Interviewer: The target is the phosphocarrier protein HPr, from Eubacteriales. Both sequences are below, with residues numbered sequentially along each chain.
Target sequence: MRQFDYVIKDPEGLHARPAGLLVQCAKECTSKISISTSQASADAKKLFKVMGLGVASGEKFTVTVEGKDEAVDSDKIRAFLEANL
Starting antibody Fv, heavy chain (HC) and light chain (LC): VH: QVQLQESGPGLVKPSETLSLTCTVSGGSNGLTYDSWIRQPPGKGLEWIGYIDRTGNTYYNPSLKSRVTISVDTAKNQFSLNLNSVTAADTAVYYCARRPYYILDDDDPVRLTVVWGQGTPVTVSS VL: DIVMTQSPLSLPVTPGEPASMSCRSSQSLLALDDIYMLDWYLQKPGQSPQLLIYLASNRASGVSDRFSGSGSGTNFTLKISRVEAEDVGVYYCMQSLFLPITFGPGTKVDIK

The predicted pose of the binder on its target:
């Protein structure tokens, strides 16, 4: 299991466009990926669940990655977030 | 059954602040986007902004320096303040509530968006 | 900002006949897979807007199956299989993929 925190910088937070980008990245991975806040958790491969977290710009969330490819997938998600969101 | 009603003054003087309140009755929980939209006479719809379930606000950049949307959860209300109004701000103002999408392919639950009836606001001396 | 355009701007109709109108966006409205963040609203004379279609093709609660939405990318269509007098009004498309949310200019449907 790999886990890391991220502070989203996109001015829309995890709204429709940014959520779609993150979910698409997560769906390219074989690992089980979840996104958590202090109040809720969502499967990172489910668009409307991720949107429903209500993550605002500048807000922290936790990514959890679990599976045989978790090291590669964790690095992919972190790099994607840092480059795009 | 959710209902929305706009309230506030129908006439505002130039340079003053327009203040409107949307009262929500019969409503669901806090899993919604609560929005303000306006329509100048004889024209189309313009999105002003919304407030999400966590209290974060998002505004149309064309109005961002003048607009504030807020919520009063105790009164089940959300409000619009638009500063420094001009004649260009004359419009019918609508509030609307959109639930978050919760789609289940095995359960054909259909979404709706609830709008208030609209309140006309005139900016005039 | 995402520019939404609609065609035609005026659509005279005859009750009982089909009607069709289009909406185009300046960028793709694809959020994920085949999910397009494009909604259709009807504003009947003297009323507030009402949701007809969400996510390009889903009918909202209480909306007649005479209405259907289709399209992808930047091109979307609303169809009415058999026009009724109560369908008179202005039809707006709205995109919600990008902020700010933007509406098309509307297609005004009137009885001939």
């Amino acid at each position: 299991m790999r886990q890391f925190d991220y502070v989203i910088k996109d001015p829309e937070g995890l709204h429709a466009r940014p959520a779609g980008l993150l979910v698409q990245c997560a769906k390219e991975c074989t690992s089980k990926i979840s996104i958590s806040t202090s109040q809720a958790s969502a499967d990172a491969k489910k668009l409307f669940k991720v949107m429903g977290l209500g993550v605002a710009s500048g807000e922290k969330f936790t990514v959890t990655v679990e599976g045989k490819d978790e090291a590669v997938d964790s690095d992919k998600i972190r790099a994607f977030l840092e480059a795009n969101l | 059954q959710v209902q929305l009603q706009e309230s506030g003054p129908g006439l505002v003087k130039p340079s003053e602040t327009l203040s409107l309140t949307c009262t929500v009755s019969g409503g669901s929980n806090g899993l919604t986007y609560d929005s303000w939209i306006r329509q100048p006479p004889g024209k189309g719809l313009e999105w002003i902004g919304y407030i999400d379930r966590t209290g974060n606000t998002y505004y149309n950049p064309s109005l961002k320096s003048r607009v504030t949307i807020s919520v009063d959860t105790a009164k089940n209300q959300f409000s619009l303040n638009l500063n420094s109004v001009t004649a260009a701000d004359t419009a019918v103002y609508y509030c609307a509530r959109r639930p978050y999408y919760i789609l289940d392919d095995d359960d054909p639950v259909r979404l709706t968006v609830v709008w208030g009836q609209g309140t006309p606001v005139t900016v005039s001396s | 900002d995402i520019v939404m355009t609609q065609s035609p701007l005026s659509l005279p109709v005859t009750p009982g006949e089909p009607a069709s109108m289009s909406c185009r966006s300046s960028q793709s409205l694809l959020a994920l897979d085949d999910i397009y963040m494009l909604d259709w609203y009807l504003q009947k004379p003297g009323q507030s807007p009402q949701l007809l279609i969400y996510l390009a093709s889903n009918r909202a609660s209480g909306v007649s199956d005479r209405f259907s939405g289709s399209g992808s990318g930047t091109n979307f269509t609303l169809k009415i299989s058999r026009v009724e007098a109560e369908d008179v009004g202005v039809y707006y498309c709205m995109q919600s993929l990008f902020l700010p949310i933007t509406f098309g200019p509307g297609t005004k449907v009137d009885i001939k």
Every structure and every effect on binding discussed here is computed, not measured. The starting design is the first baseline. How is binding affected by HC Y33N in CDR-H1 together with LC L97D in CDR-L3?

Designer: Negatively, by prediction: this design is worse than the baseline, which stays. HC Y33 only grazes the target's M51, and N33 has no steady contact. LC L97 packs on the target's A16 and R17 and shares a backbone-to-backbone hydrogen bond with R17. D97 forms a salt bridge with R17 instead. New backbone hydrogen bonds also appear, from LC L30 to R17 and from LC S96 to H15. My inference is that one charge pair doesn't make up for the lost greasy packing, though the two changes aren't separated.

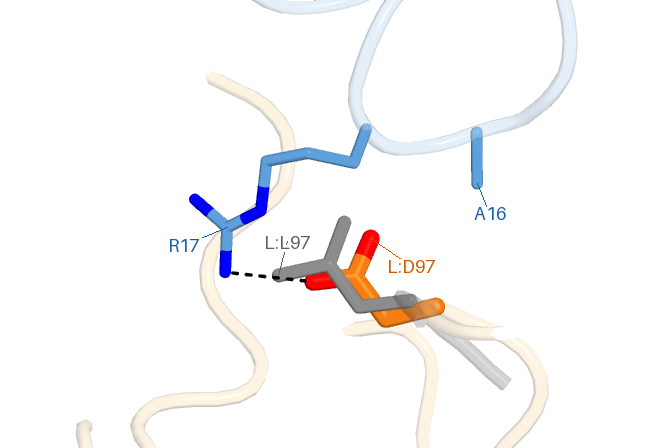
LC L97D near the target's A16 and R17, with the old side chain in gray, the new one in orange and target residues in blue. Dashes in these pictures mark polar contacts in a single prediction; the description keeps to bonds found in a majority of the models.

Interviewer: Would you expect HC Y50V in CDR-H2 plus LC L32W in CDR-L1 to destabilise the complex?

Designer: Yes, the complex is predicted to be strongly destabilised, and the baseline stays. In the baseline, HC Y50 hydrogen-bonds to the target's H15, while LC L32 packs on V23, Q24, K27 and L47. With both changes in, the modelling gives no trustworthy placement of the binder, so there are no new contacts to read. Tryptophan is much bulkier than leucine and may not fit that patch, but the pair leaves the blame open.

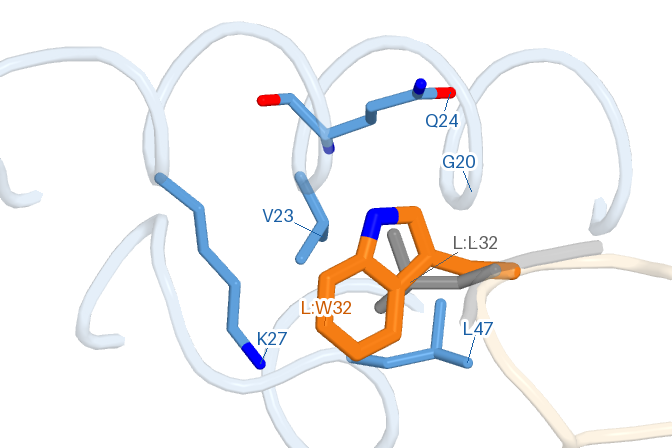
LC L32W beside the target's G20, V23, Q24, K27 and L47.

Interviewer: Will LC M37L in CDR-L1 and LC L97F in CDR-L3 let the binder engage the target more strongly?

Designer: No, about as strongly, according to the predictions, so the baseline holds. M37 packs on the target's A16, whereas L37 packs on F48. F97 still covers A16 and R17 but loses the backbone hydrogen bond to R17. Nearby, LC S96 gains a backbone hydrogen bond to H15 and LC L99 loses its own to E12. Both new side chains are still hydrophobic, which may be why so little changes overall.

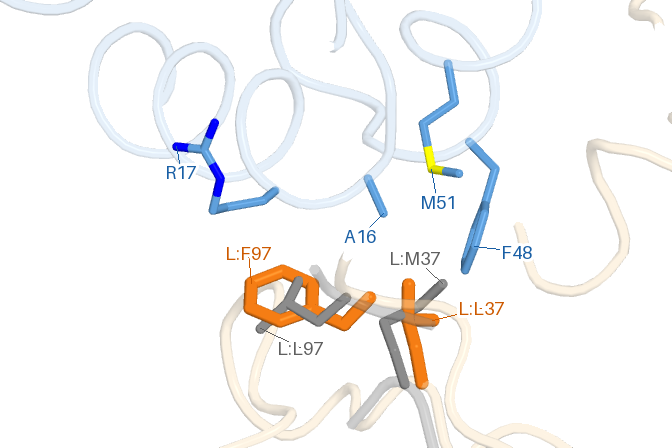
LC M37L and LC L97F with the target's A16, R17, F48 and M51.

Interviewer: If HC Y58K in CDR-H2 and LC M37V in CDR-L1 went into the binder, would the complex be more or less stable?

Designer: Much less stable, by prediction; the baseline is unchanged. HC Y58 sits at the edge of the interface, lightly touching the target's E12 and A56, and LC M37 packs on A16. The changed binder can't be placed with any confidence. Valine is shorter than methionine and may fill less space against the target, but the contacts can't show whether that or the new lysine does the harm.

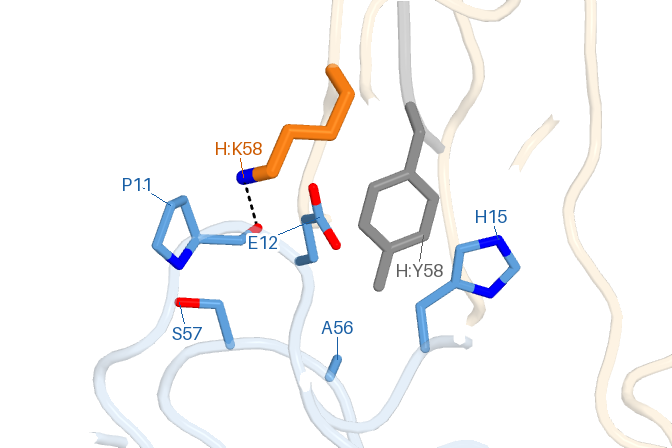
HC Y58K near the target's P11, E12, H15, A56 and S57.

Interviewer: True or false: LC F98Y, in CDR-L3, would boost the binder's affinity for the target.

Designer: False; predicted affinity stays level, and the baseline stays with it. F98 packs on the target's R17, and so does Y98. Tyrosine keeps the aromatic ring and adds a hydroxyl, which picks up no new contact in the model. The likely reading is that the ring's packing is preserved and the extra polar group is simply tolerated.

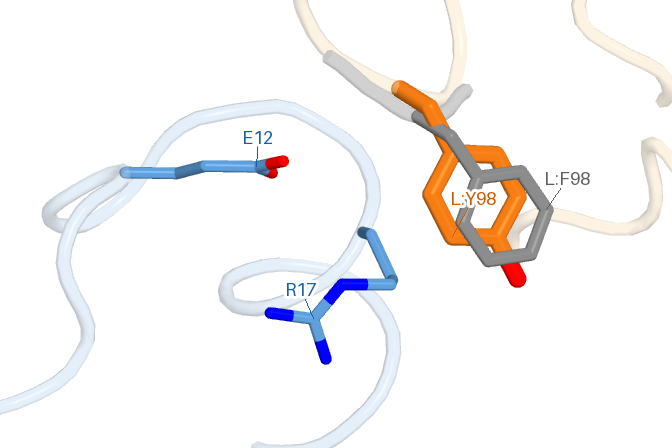
LC F98Y with the target's E12 and R17.

Interviewer: Gain, loss or no change from LC L55W in CDR-L2 with LC F98I in CDR-L3?

Designer: A predicted loss, so the baseline is kept. The contacts don't explain it: position 55 packs on the target's F48 before and after, and position 98 packs on R17 before and after. Something in the quality of those contacts may have suffered, but the model doesn't say what, or which of the two changes is responsible.

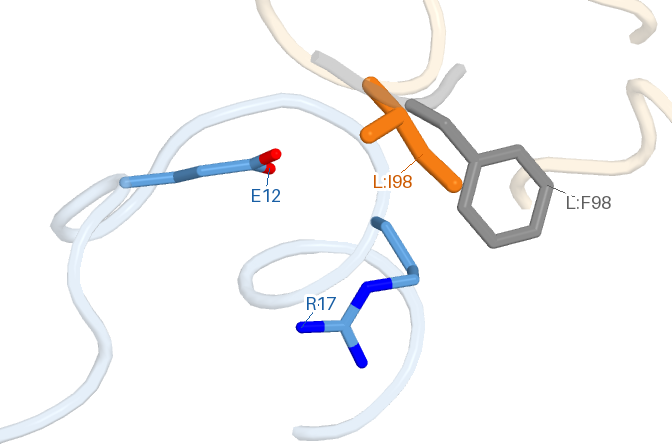
LC F98I with the target's E12 and R17.

Interviewer: How is binding affected by HC D52E in CDR-H2 and LC L32R in CDR-L1?

Designer: Very negatively, by prediction, and the baseline stands. HC D52 barely reaches the target's G54. LC L32 is the more buried of the two, packed on V23, Q24, K27 and L47. Again the modelling finds no reliable placement for the changed binder. Arginine would put a positive charge where a hydrophobic side chain sits, close to the target's own positive K27, which is a plausible reason. D52E comes along with it, so that remains unproven.

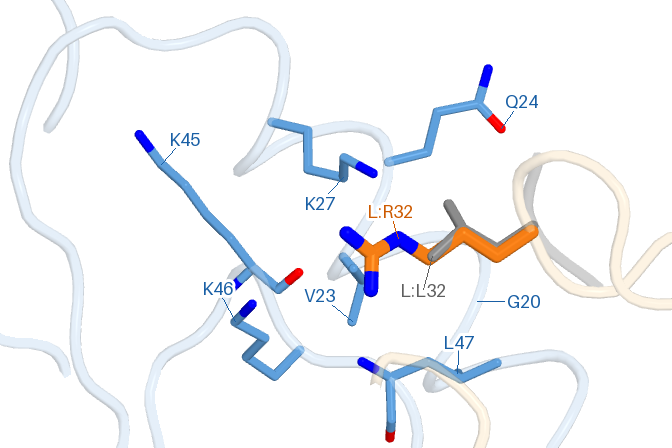
LC L32R, laid onto the earlier design's pose, near the target's G20, V23, Q24, K27, K45, K46 and L47.

Interviewer: Would you expect HC Y33D in CDR-H1 and HC L103V in CDR-H3 to destabilise the complex?

Designer: No, predicted stability stays about the same, and the baseline carries on. Y33 skims the target's M51, and D33 has no steady contact. L103 packs on the target's F48, and the shorter V103 loses that contact. Since the pair costs nothing noticeable, neither contact seems essential here, unless one change is masking the other.

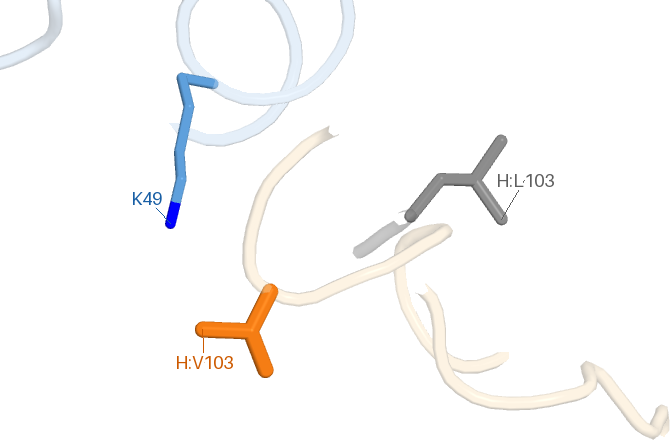
HC L103V near the target's K49, with the old binder laid onto the new pose.

Interviewer: Will LC S96K and LC L97W, neighbours in CDR-L3, let the binder engage the target more strongly?

Designer: No, less strongly, the predictions say; the baseline remains. Position 96 lightly touches the target's A16 with either side chain. W97 still packs on A16 and R17, but the backbone hydrogen bond to R17 is gone. Contacts are lost further away too: HC L103 on F48, LC I35 on L47 and LC M37 on A16. Tryptophan's bulk may be pushing the binder out of its best fit, though the lysine could contribute.

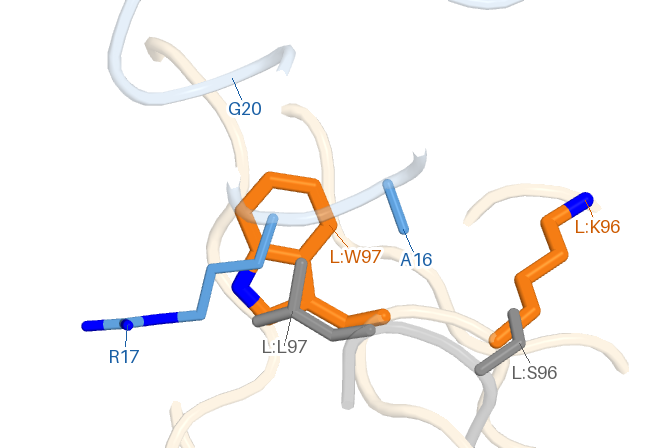
LC S96K and LC L97W with the target's A16, R17 and G20.

Interviewer: If HC Y101K, in CDR-H3, went into the binder, would the complex be more or less stable?

Designer: More stable, by prediction, and this design becomes the new baseline. The contacts don't account for it. Y101 packs on the target's F48, while K101 gives that up and lies near K49, another positive charge. Like charges repel, so that nearness should be a cost, if anything. The change stands alone, so the credit is its own, but the reason stays open.

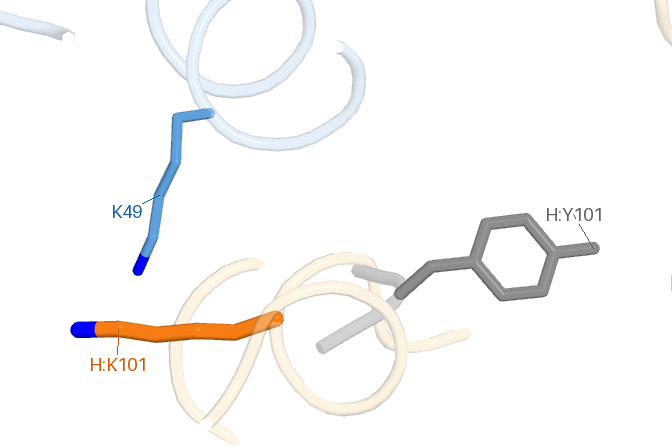
HC Y101K near the target's K49, with the old binder laid onto the new pose.

Interviewer: True or false: on that baseline, LC L32V in CDR-L1 would boost the binder's affinity.

Designer: True, predicted affinity goes up, and the baseline now carries V32 as well as HC K101. L32 packs on the target's V23, Q24, K27 and L47. V32 keeps all of those except K27. A smaller hydrophobic side chain probably suits this patch better, holding on to its nonpolar neighbours V23 and L47 while dropping contact with a charged lysine.

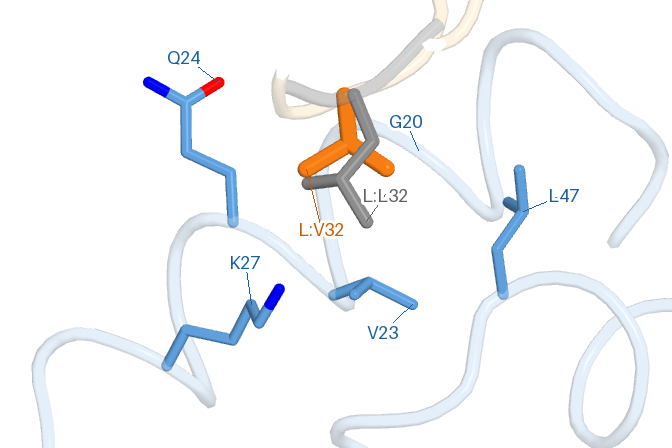
LC L32V beside the target's G20, V23, Q24, K27 and L47.

Interviewer: Gain, loss or no change from LC L97F together with LC F98H, both in CDR-L3?

Designer: A loss, by prediction, so the baseline is retained. F97 keeps the backbone hydrogen bond to the target's R17 and packs on it, but no longer on A16. H98 packs on E12 and R17 and hydrogen-bonds to both. HC R53 and HC Y100 gain packing on G54. Against that, HC Y50 loses packing on H15, HC N56 its hydrogen bond to G54's backbone, and LC M37 its packing on F48. The new polar contacts seem not to repay what goes missing, and the pair can't be split.

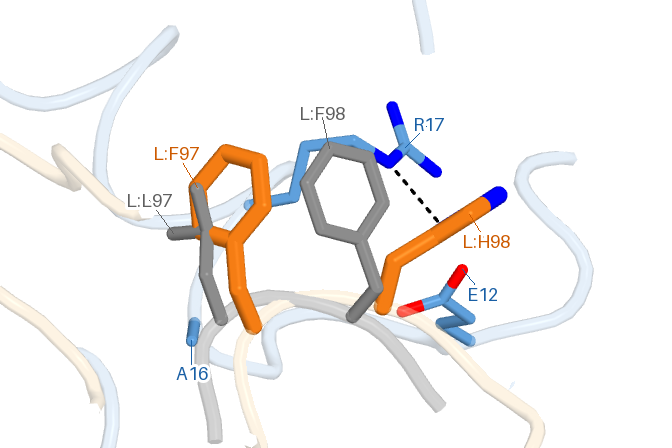
LC L97F and LC F98H with the target's E12, A16 and R17.

Interviewer: How is binding affected by HC R53H in CDR-H2 and LC M37F in CDR-L1?

Designer: Positively, by prediction, and both changes enter the baseline. R53 only brushes the target's Q39, A40, G52 and L53, while H53 hydrogen-bonds to the backbone of G52. M37 packs on A16 and F48; F37 covers those plus L47 and M51. LC L99 loses packing on H15. A large aromatic side chain among mostly nonpolar neighbours is a likely help, but the histidine may share the credit.

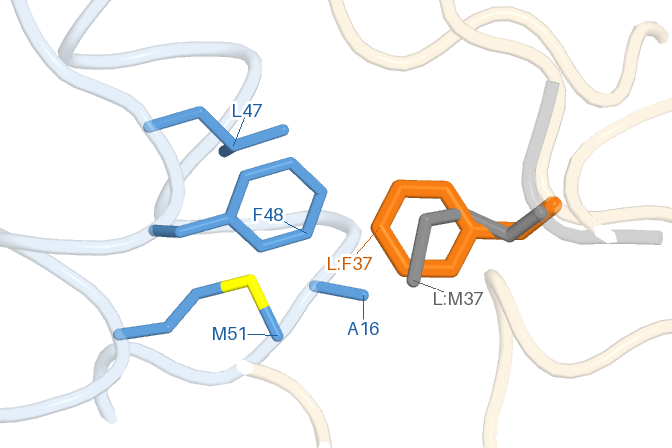
LC M37F with the target's A16, L47, F48 and M51.

Interviewer: Would you expect LC L97F, on its own this time, to destabilise the complex?

Designer: No, predicted stability stays about the same, and the baseline keeps L97. Both side chains pack on the target's A16 and R17, and both keep the backbone hydrogen bond with R17. Leucine and phenylalanine are both hydrophobic, and this spot seems to accept either.

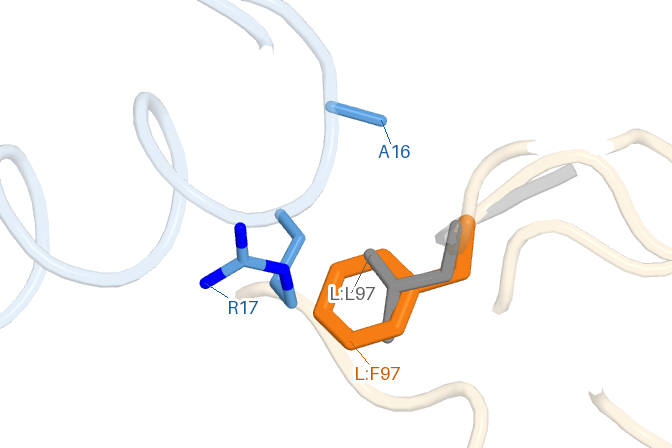
LC L97F with the target's A16 and R17.

Interviewer: Will HC L31G, in CDR-H1, let the binder engage the target more strongly?

Designer: No, about as strongly, by prediction, and the baseline keeps L31. The leucine only just touches the target's G52, and glycine, with no side chain to offer, has no steady contact. HC L103 gains packing on F48 in the same model. With so little contact at stake, a small effect is unsurprising.

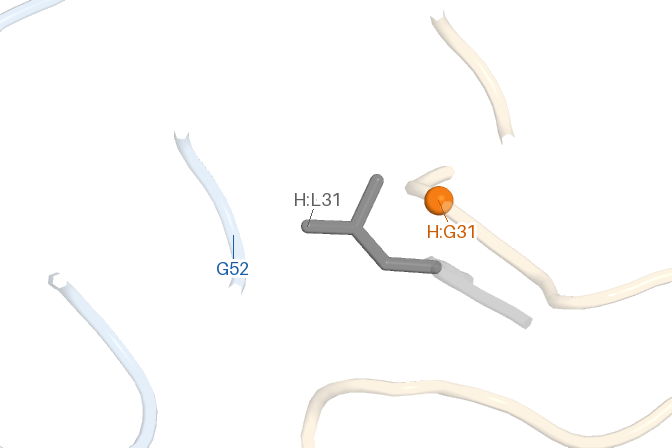
HC L31G near the target's G52.

Interviewer: If HC H53I in CDR-H2 and LC L97M in CDR-L3 went in, would the complex be more or less stable?

Designer: About equally stable, by prediction, so the baseline stays put. H53 hydrogen-bonds to the backbone of the target's G52, while I53 packs on G52 instead. M97 keeps everything L97 has: packing on A16 and R17, and the backbone hydrogen bond. HC D52 gains packing on H15, and HC Y100 a hydrogen bond to F48's backbone. HC N56 loses its hydrogen bond to G54's backbone and its packing on A56. The gains and losses may roughly cancel.

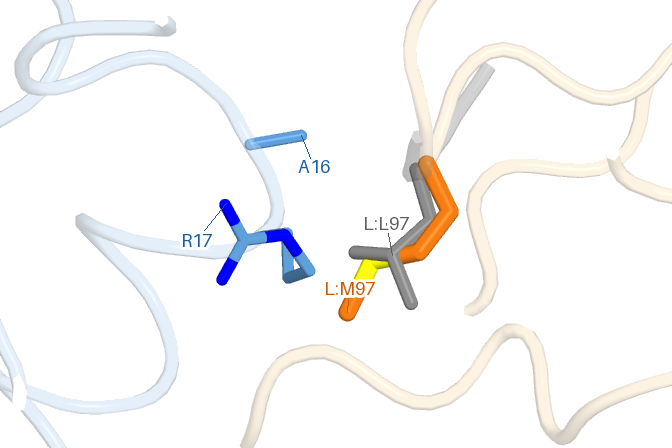
LC L97M with the target's A16 and R17.

Interviewer: True or false: HC Y50L, in CDR-H2, would boost the binder's affinity for the target.

Designer: True, predicted affinity goes up, and L50 joins the baseline. Y50 packs on and hydrogen-bonds to the target's H15; L50 has no steady contact at all. HC Y58 also leaves H15, and HC Y100 moves its packing from G52 to F48. In exchange, HC L31 packs on M51 and HC I102 on K49. The benefit seems to come indirectly, perhaps through more hydrophobic packing by neighbouring loops.

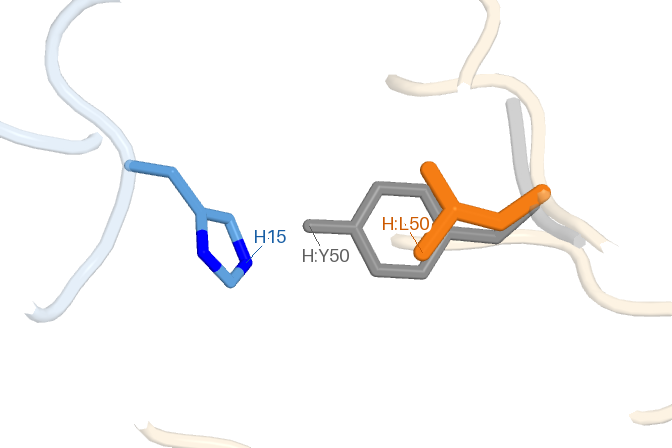
HC Y50L near the target's H15.

Interviewer: So which design stands as the overall best?

Designer: This latest one, predicted to be far better than the start. It carries HC Y50L, R53H and Y101K with LC L32V and M37F.
Best design, HC and LC: VH: QVQLQESGPGLVKPSETLSLTCTVSGGSNGLTYDSWIRQPPGKGLEWIGLIDHTGNTYYNPSLKSRVTISVDTAKNQFSLNLNSVTAADTAVYYCARRPYKILDDDDPVRLTVVWGQGTPVTVSS VL: DIVMTQSPLSLPVTPGEPASMSCRSSQSLLAVDDIYFLDWYLQKPGQSPQLLIYLASNRASGVSDRFSGSGSGTNFTLKISRVEAEDVGVYYCMQSLFLPITFGPGTKVDIK

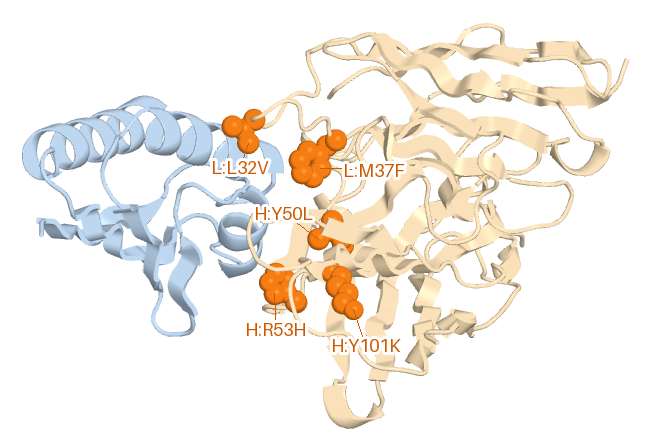
The whole complex, target in pale blue and binder in pale orange, with side chains that differ from the start shown as orange spheres.

Interviewer: What does this target want from a binder?

Designer: The predictions favor a light chain that lays hydrophobic side chains over the target's A16, L47, F48 and M51. LC 37 does well with a large one, phenylalanine, though that arrived alongside HC H53; valine there appeared only in a pair that failed badly. LC 32 wants a compact hydrophobe: valine beats leucine on its own, while tryptophan and arginine each featured in a badly failing pair.

LC 97 accepts leucine or phenylalanine, and probably methionine, over A16 and R17. Aspartate and tryptophan are best avoided, with the caution that each was tried only in company. LC 98 takes phenylalanine or tyrosine against R17; isoleucine and histidine came only in losing pairs. LC D33, in a salt bridge with K27, and LC I35, packed on L47 and F48, were never changed, so they are worth keeping rather than proven essential.

On the heavy chain, polar side chains at 53, 54 and 56 can hydrogen-bond to the backbone of G52 and G54, although isoleucine at 53 was tolerated in a pair. In CDR-H3, Y100, I102 and V109 pack on F48, and D106 forms a salt bridge with K46. Leucine at HC 50 and lysine at HC 101 are each favored on their own evidence, yet neither makes an obviously good contact. That is a lesson too: a lost contact doesn't always mean a weaker predicted complex.